# Designing a minibinder for Chlamydia phage 1 protein ORF5

The target is protein ORF5 from Chlamydia phage 1.

Target sequence: MHMFYYSIYDRKARSYGDLISFPSGEKEAAIRWFRDVVMDSDSKNILHRYPEDFDFCYIGYFDKDKGRFYPVDAGIVTIINAGEFFLDSEYRQEEV

Starting binder: RKFRIYFVGRVYTIDLDPGNKIYRLSQALEDNQDDAETVSFSSFEELLQYGKELVEEAKASNNRFRYKIYSLIYNLLQELSQ

Backbone model:
Amino acid sequence: MHMFYYSIYDRKARSYGDLISFPSGEKEAAIRWFRDVVMDSDSKNILHRYPEDFDFCYIGYFDKDKGRFYPVDAGIVTIINAGEFFLDSEYRQEEV
Amino acid sequence: RKFRIYFVGRVYTIDLDPGNKIYRLSQALEDNQDDAETVSFSSFEELLQYGKELVEEAKASNNRFRYKIYSLIYNLLQELSQ
Repeated sequence: MHMFYYSIYDRKARSYGDLISFPSGEKEAAIRWFRDVVMDSDSKNILHRYPEDFDFCYIGYFDKDKGRFYPVDAGIVTIINAGEFFLDSEYRQEEV
Repeated sequence: RKFRIYFVGRVYTIDLDPGNKIYRLSQALEDNQDDAETVSFSSFEELLQYGKELVEEAKASNNRFRYKIYSLIYNLLQELSQ
């Protein structure tokens, strides 16, 4: 049985946040979770306020039977930038 | 003249006052506009060139979110240059 680990990379701080785990190897479930977190419009949610600065990344998996963590051989995989969820957003323009 | 573009909870403001040689682009959160980041120039051509550079930087960094908003800003500046 495997646990799959992700992290959110902050491009300005050049650092990865805490590991986030999912029991499913299907990245679509992890992406849906990330989208829901990003789309929360709470004023304290930096993922919503500065989405272009955050990448959702796959780190590797943990084999619970062997007690071993397996990172991605080619390195950490960028899945999607949070800004992608806002590309279809409406804009408004005015002259004051 | 003052123009505003609103996108994803942010407001981008272009201030043009040729009589006082004011050509500014500022960015702020809609809910905290007093804490704006502003870049100022003494000519429209400098502001227009800056807008172009923002688009090029967004392309170079593969930042599609910034590419979209900076393209909107640059398009407005190009319209105003005519």

All structures and outcomes here are computed predictions rather than laboratory measurements.

## Step 1: R1H, K2M and F7W

Together, R1H, K2M and F7W in the binder's first strand give a predicted gain. Trp7 keeps phenylalanine's packing against target Ser89 and Tyr91 and adds a hydrogen bond to the Ser89 backbone, something a phenyl ring cannot offer. His1 trades a salt bridge with target Glu95 for a hydrogen bond and packing, while Met2 retains backbone pairing with target Val96. No single replacement can take the credit. All three enter the reference, the best design so far.

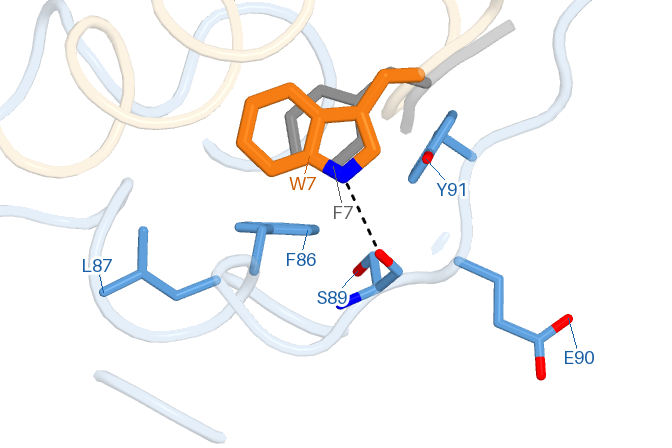
F7W near target Ser89 and Tyr91, with the old side chain gray, the new one orange and target residues blue. Each close-up shows one of several predicted models, with close polar atoms joined by dashes; the text counts only contacts that most of the models share.

## Step 2: L72W

L72W, in the binder's second helix, leaves predicted affinity about level. Tryptophan rests against target Tyr91 as leucine does and adds a hydrogen bond to target Gln93. Other polar contacts form, but binder Arg4 loses its salt bridge to target Glu94, so the effects may cancel. The reference keeps Leu72.

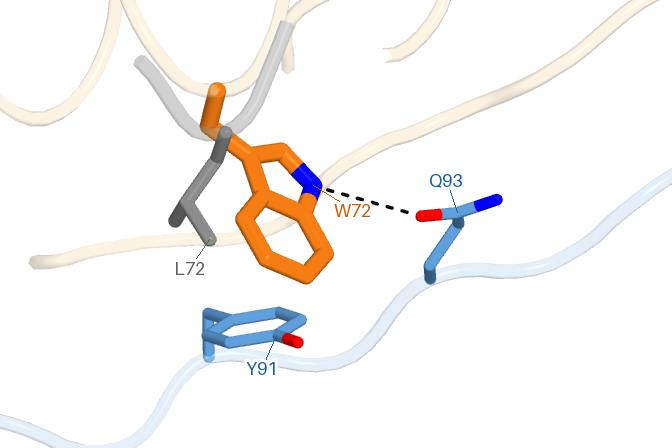
L72W beside target Tyr91 and Gln93.

## Step 3: Y6R and F65Y

With Y6R and F65Y, the modelled interaction gets weaker. Arg6 keeps the backbone bond to target Arg92 but exchanges tyrosine's packing and side-chain hydrogen bond for a salt bridge to target Glu94. In the second helix, Tyr65 touches the same target residues as phenylalanine: Pro51, Glu52, Gly83 and Phe86. Binder Arg66 gains a salt bridge, while Arg4, Arg10 and Glu30 lose theirs. Neither replacement is kept.

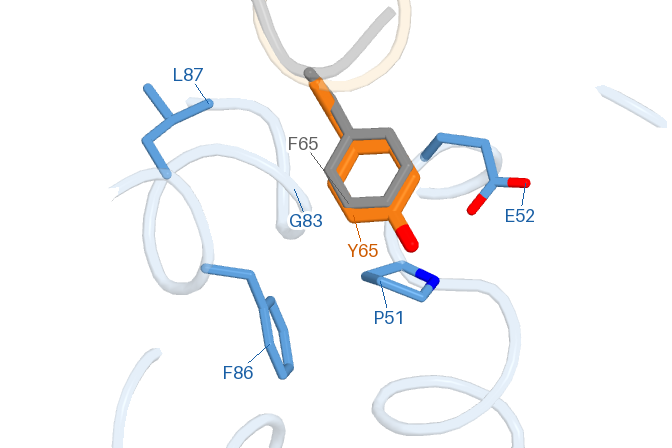
F65Y among target Pro51, Glu52, Gly83 and Phe86.

## Step 4: R10Y and K68Y

R10Y and K68Y bring a large predicted loss. In the reference, Arg10 on the binder's second strand pairs with target Glu52, and Lys68 on its second helix hydrogen-bonds to the backbone of target Leu87. The altered binder cannot be placed reliably, so its contacts are unknown. Bulky, neutral rings may substitute poorly for one or both flexible, positive side chains. The reference stands.

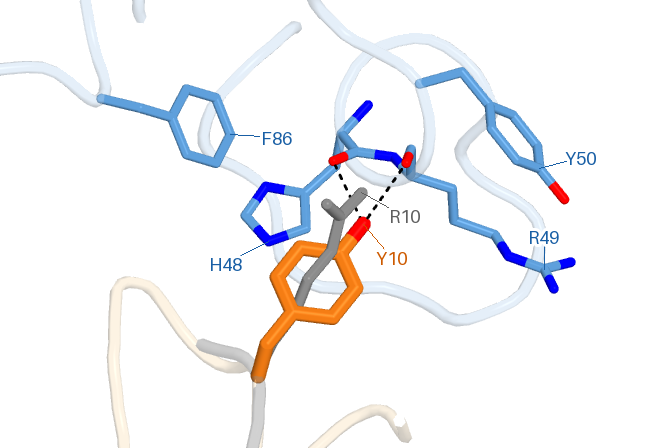
R10Y near target His48, Arg49 and Tyr50, with the old binder overlaid on the new pose.

## Step 5: F65Y

On its own, F65Y is expected to hurt. The ring keeps its target neighbours, but binder Arg10 again loses its salt bridge to target Glu52. The added hydroxyl may fit this largely nonpolar patch poorly and disturb the adjacent charge pair, which could also explain part of step 3. Phe65 stays.

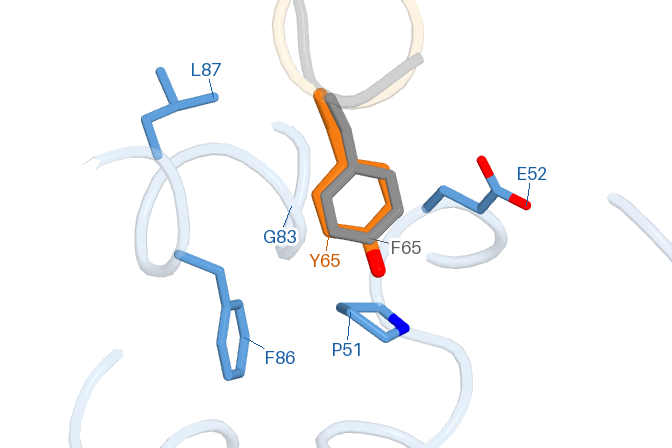
F65Y with target Pro51, Glu52, Gly83 and Phe86.

## Step 6: V8M, D31G and F65Y

Combining V8M, D31G and F65Y makes predicted affinity fall sharply. In the reference's loops, Val8 lies against target Phe86 and Asp31 forms a salt bridge with target Arg49. Glycine cannot supply that charge, and Tyr65 is already unfavorable, but the new complex is too uncertain to show what each replacement does. All are dropped.

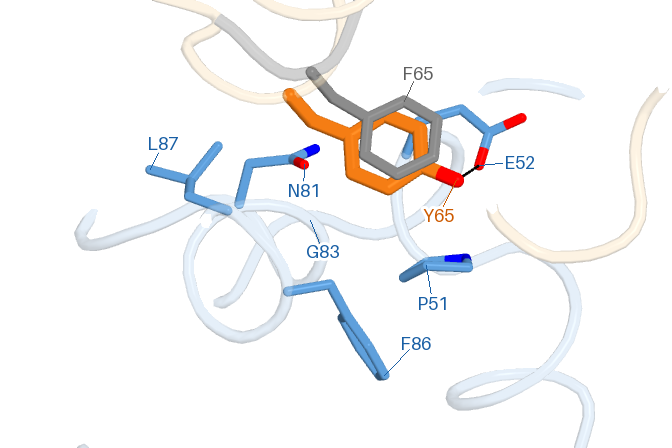
F65Y near target Pro51, Glu52, Asn81 and Phe86.

## Step 7: L29F

L29F, in the binder's third strand, makes the modelled interaction stronger. Leucine contacts target Tyr50, whereas phenylalanine reaches both Tyr50 and Arg49, probably because its broad ring covers more of this loop. Elsewhere, binder Arg66 gains a salt bridge to target Asp53 and binder Lys68 a hydrogen bond to the backbone of target Ser89, though binder Glu30 loses its pairing with target Arg92. Phe29 joins the reference.

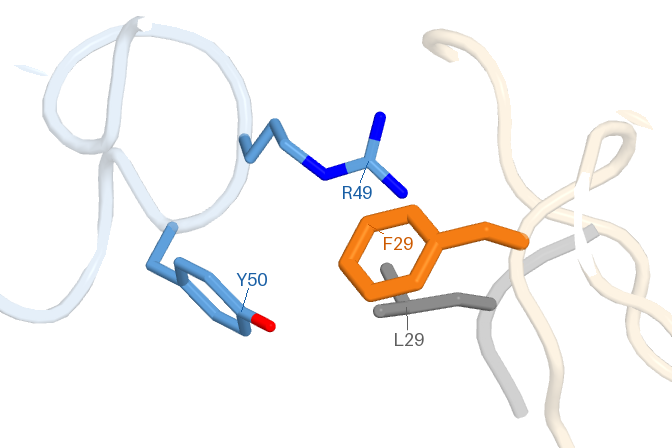
L29F beside target Arg49 and Tyr50.

## Step 8: V8G and D34E

The loop replacements V8G and D34E are expected to hurt badly. Without valine's side chain, Gly8 only grazes target Phe86 and Ser89. Binder Trp7 picks up new packing, but Arg10 loses its bridge to target Glu52 and Phe29 its contact with target Tyr50. Binder position 34 has no lasting target contact in either form, so lost bulk and added flexibility at position 8 are the likelier cause. The reference is unchanged.

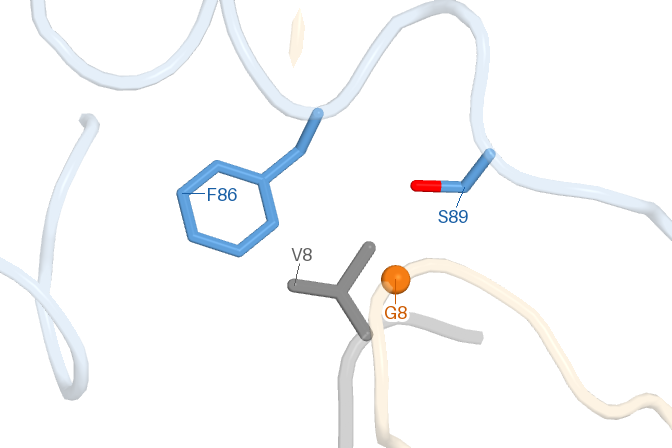
V8G near target Phe86 and Ser89.

## Step 9: F65K and K68L

A large predicted loss follows F65K and K68L, both in the second helix. Lys65 puts a charge where a ring met target Pro51 and Phe86, and the Leu68 side chain cannot hydrogen-bond to the backbone of target Leu87 and Ser89. Either could matter, but no dependable arrangement of the complex emerges to check. Both are discarded.

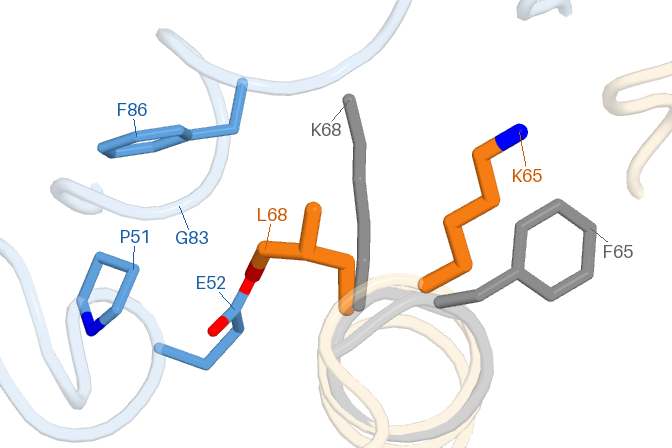
K68L and F65K near target Pro51, Glu52, Gly83 and Phe86, with the old binder overlaid on the new pose.

## Step 10: W7F

Restoring phenylalanine with W7F makes little predicted difference. The hydrogen bond to target Ser89 disappears, while packing against Ser89 and Tyr91 remains. That bond therefore seems dispensable here, a caution against crediting it for step 1. The reference retains Trp7.

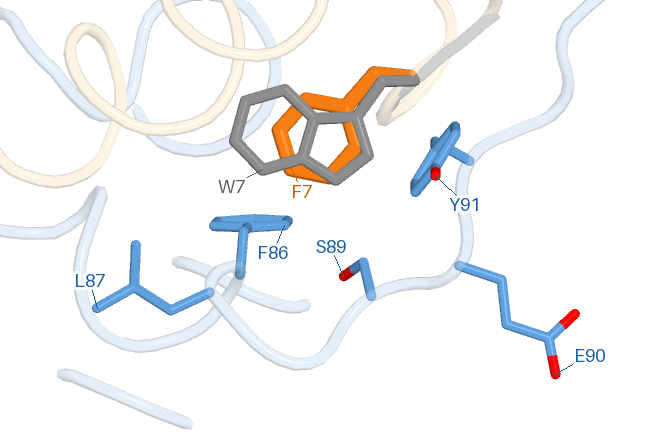
W7F beside target Ser89 and Tyr91.

## Step 11: V8G, S40T and L72I

With V8G, S40T and L72I, the modelled interaction gets much weaker. Ile72 still meets target Tyr91, and position 40, in the binder's fourth strand, has no stable target partner. As in step 8, Gly8 nearly loses touch with target Phe86, and the bridge from binder Arg10 to target Glu52 breaks. The repetition points to glycine without isolating it. None is carried forward.

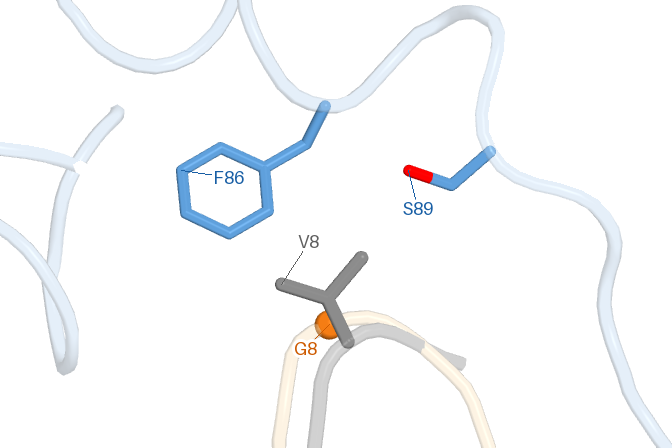
V8G with target Phe86 and Ser89.

## Step 12: D34E and S61A

Predicted affinity holds steady with D34E and S61A. Glu34 makes no persistent target contact, and position 61, in the binder's first helix, only brushes target Arg11 before and after. Binder Arg66 gains a salt bridge to target Glu52 without evident benefit. The tolerance of D34E here further implicates V8G in step 8. The reference stays as it is.

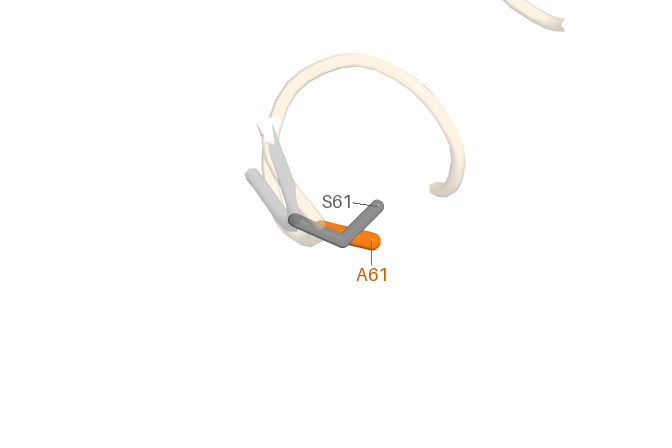
S61A, with no target residue near enough to draw.

## Step 13: S43T and R66H

S43T and R66H come out roughly neutral in the prediction. Binder loop position 43 does not engage the target consistently. On the second helix, His66 gives up the salt bridge to target Asp53 and most contact with target Glu52, but also removes a positive charge near target Lys12. Lost attraction and relieved repulsion may balance. Neither replacement is adopted.

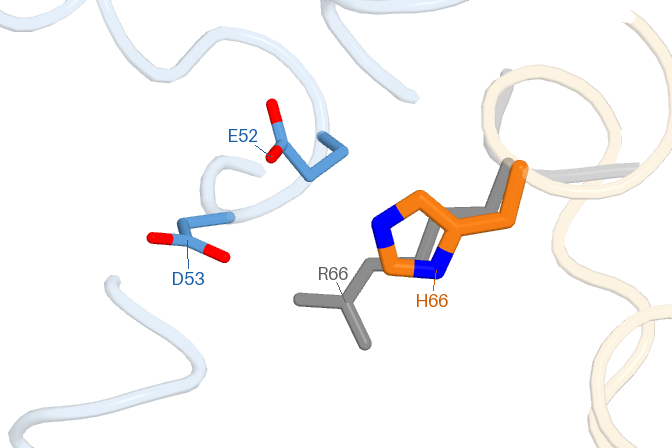
R66H near target Glu52 and Asp53.

## Step 14: R10W, F65Y and L72Y

R10W, F65Y and L72Y produce a steep fall in predicted affinity. Trp10 only skims target His48 and Arg49, losing arginine's bonds to target Glu52 and the Arg49 backbone. Tyr65 loses contact with target Gly83, and binder Asp31 its bridge to target Arg49. Tyr72 makes the same contacts as the tolerated Trp72, so positions 10 and 65 are the likelier sources of the loss. All three are set aside.

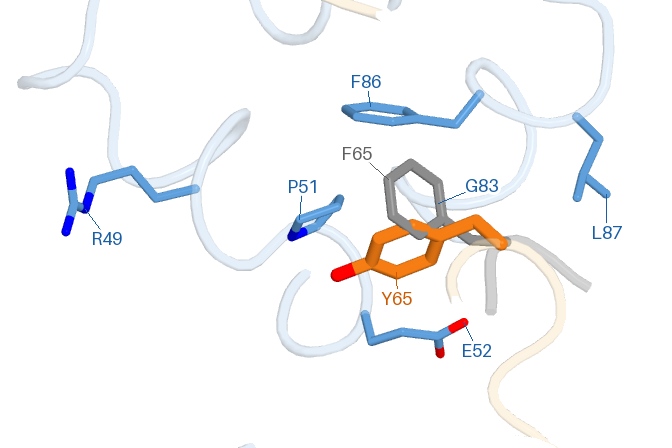
F65Y among target Arg49, Pro51, Glu52 and Phe86.

## Step 15: H1R and Y6K

H1R and Y6K, in the first strand, are expected to help slightly. Arg1 restores the salt bridge to target Glu95. Lys6 keeps the backbone bond to target Arg92, but sits near that residue's like charge and loses tyrosine's packing and its hydrogen bond to target Glu94. These contacts do not clearly explain the small gain. Both replacements enter the reference.

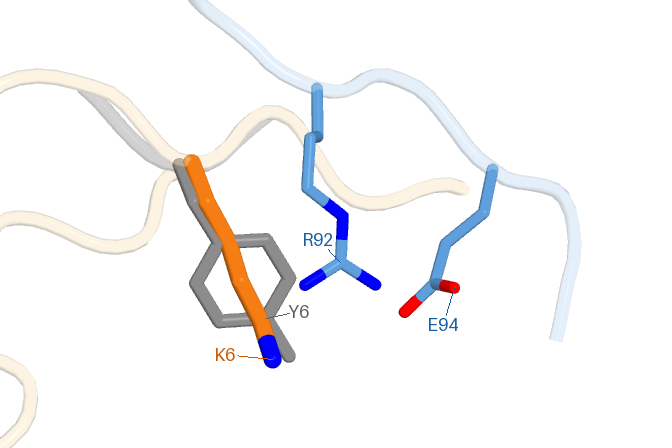
Y6K beside target Arg92 and Glu94.

## The final design

The best design is the reference after step 15. It carries K2M, Y6K, F7W and L29F, with a confidently modelled interface and a large predicted gain over the start.

Final binder: RMFRIKWVGRVYTIDLDPGNKIYRLSQAFEDNQDDAETVSFSSFEELLQYGKELVEEAKASNNRFRYKIYSLIYNLLQELSQ

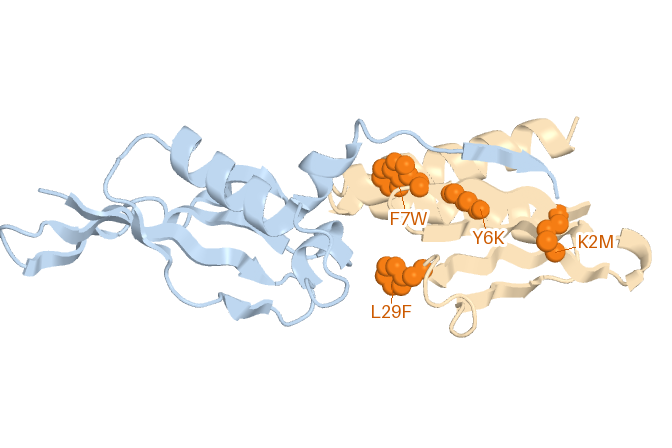
The whole final complex, with the target pale blue, the binder pale orange and side chains that differ from the start as orange spheres.

## What this target wants from a binder

The favored models pair the binder's first strand, through its backbone at positions 2, 4 and 6, with target Val96, Glu94 and Arg92. Side chains in this region have some latitude: either phenylalanine or tryptophan serves at binder position 7.

The predictions also favor nonpolar packing, with binder Val8 against target Phe86, binder Phe65 against target Pro51 and Phe86, and binder Phe29 across target Arg49 and Tyr50. Around these, they favor binder Arg10 pairing with target Glu52 and binder Lys68 reaching the backbone of target Leu87 and Ser89. Single replacements support the choices at positions 29 and 65, while the evidence for 8, 10 and 68 comes from combinations.

The predictions argue against tyrosine at binder position 65 and, less directly, against lysine there, glycine at 8, aromatic rings at 10 and removing the amine at 68. Extra bulk and a hydrogen bond at position 72 bring no expected benefit.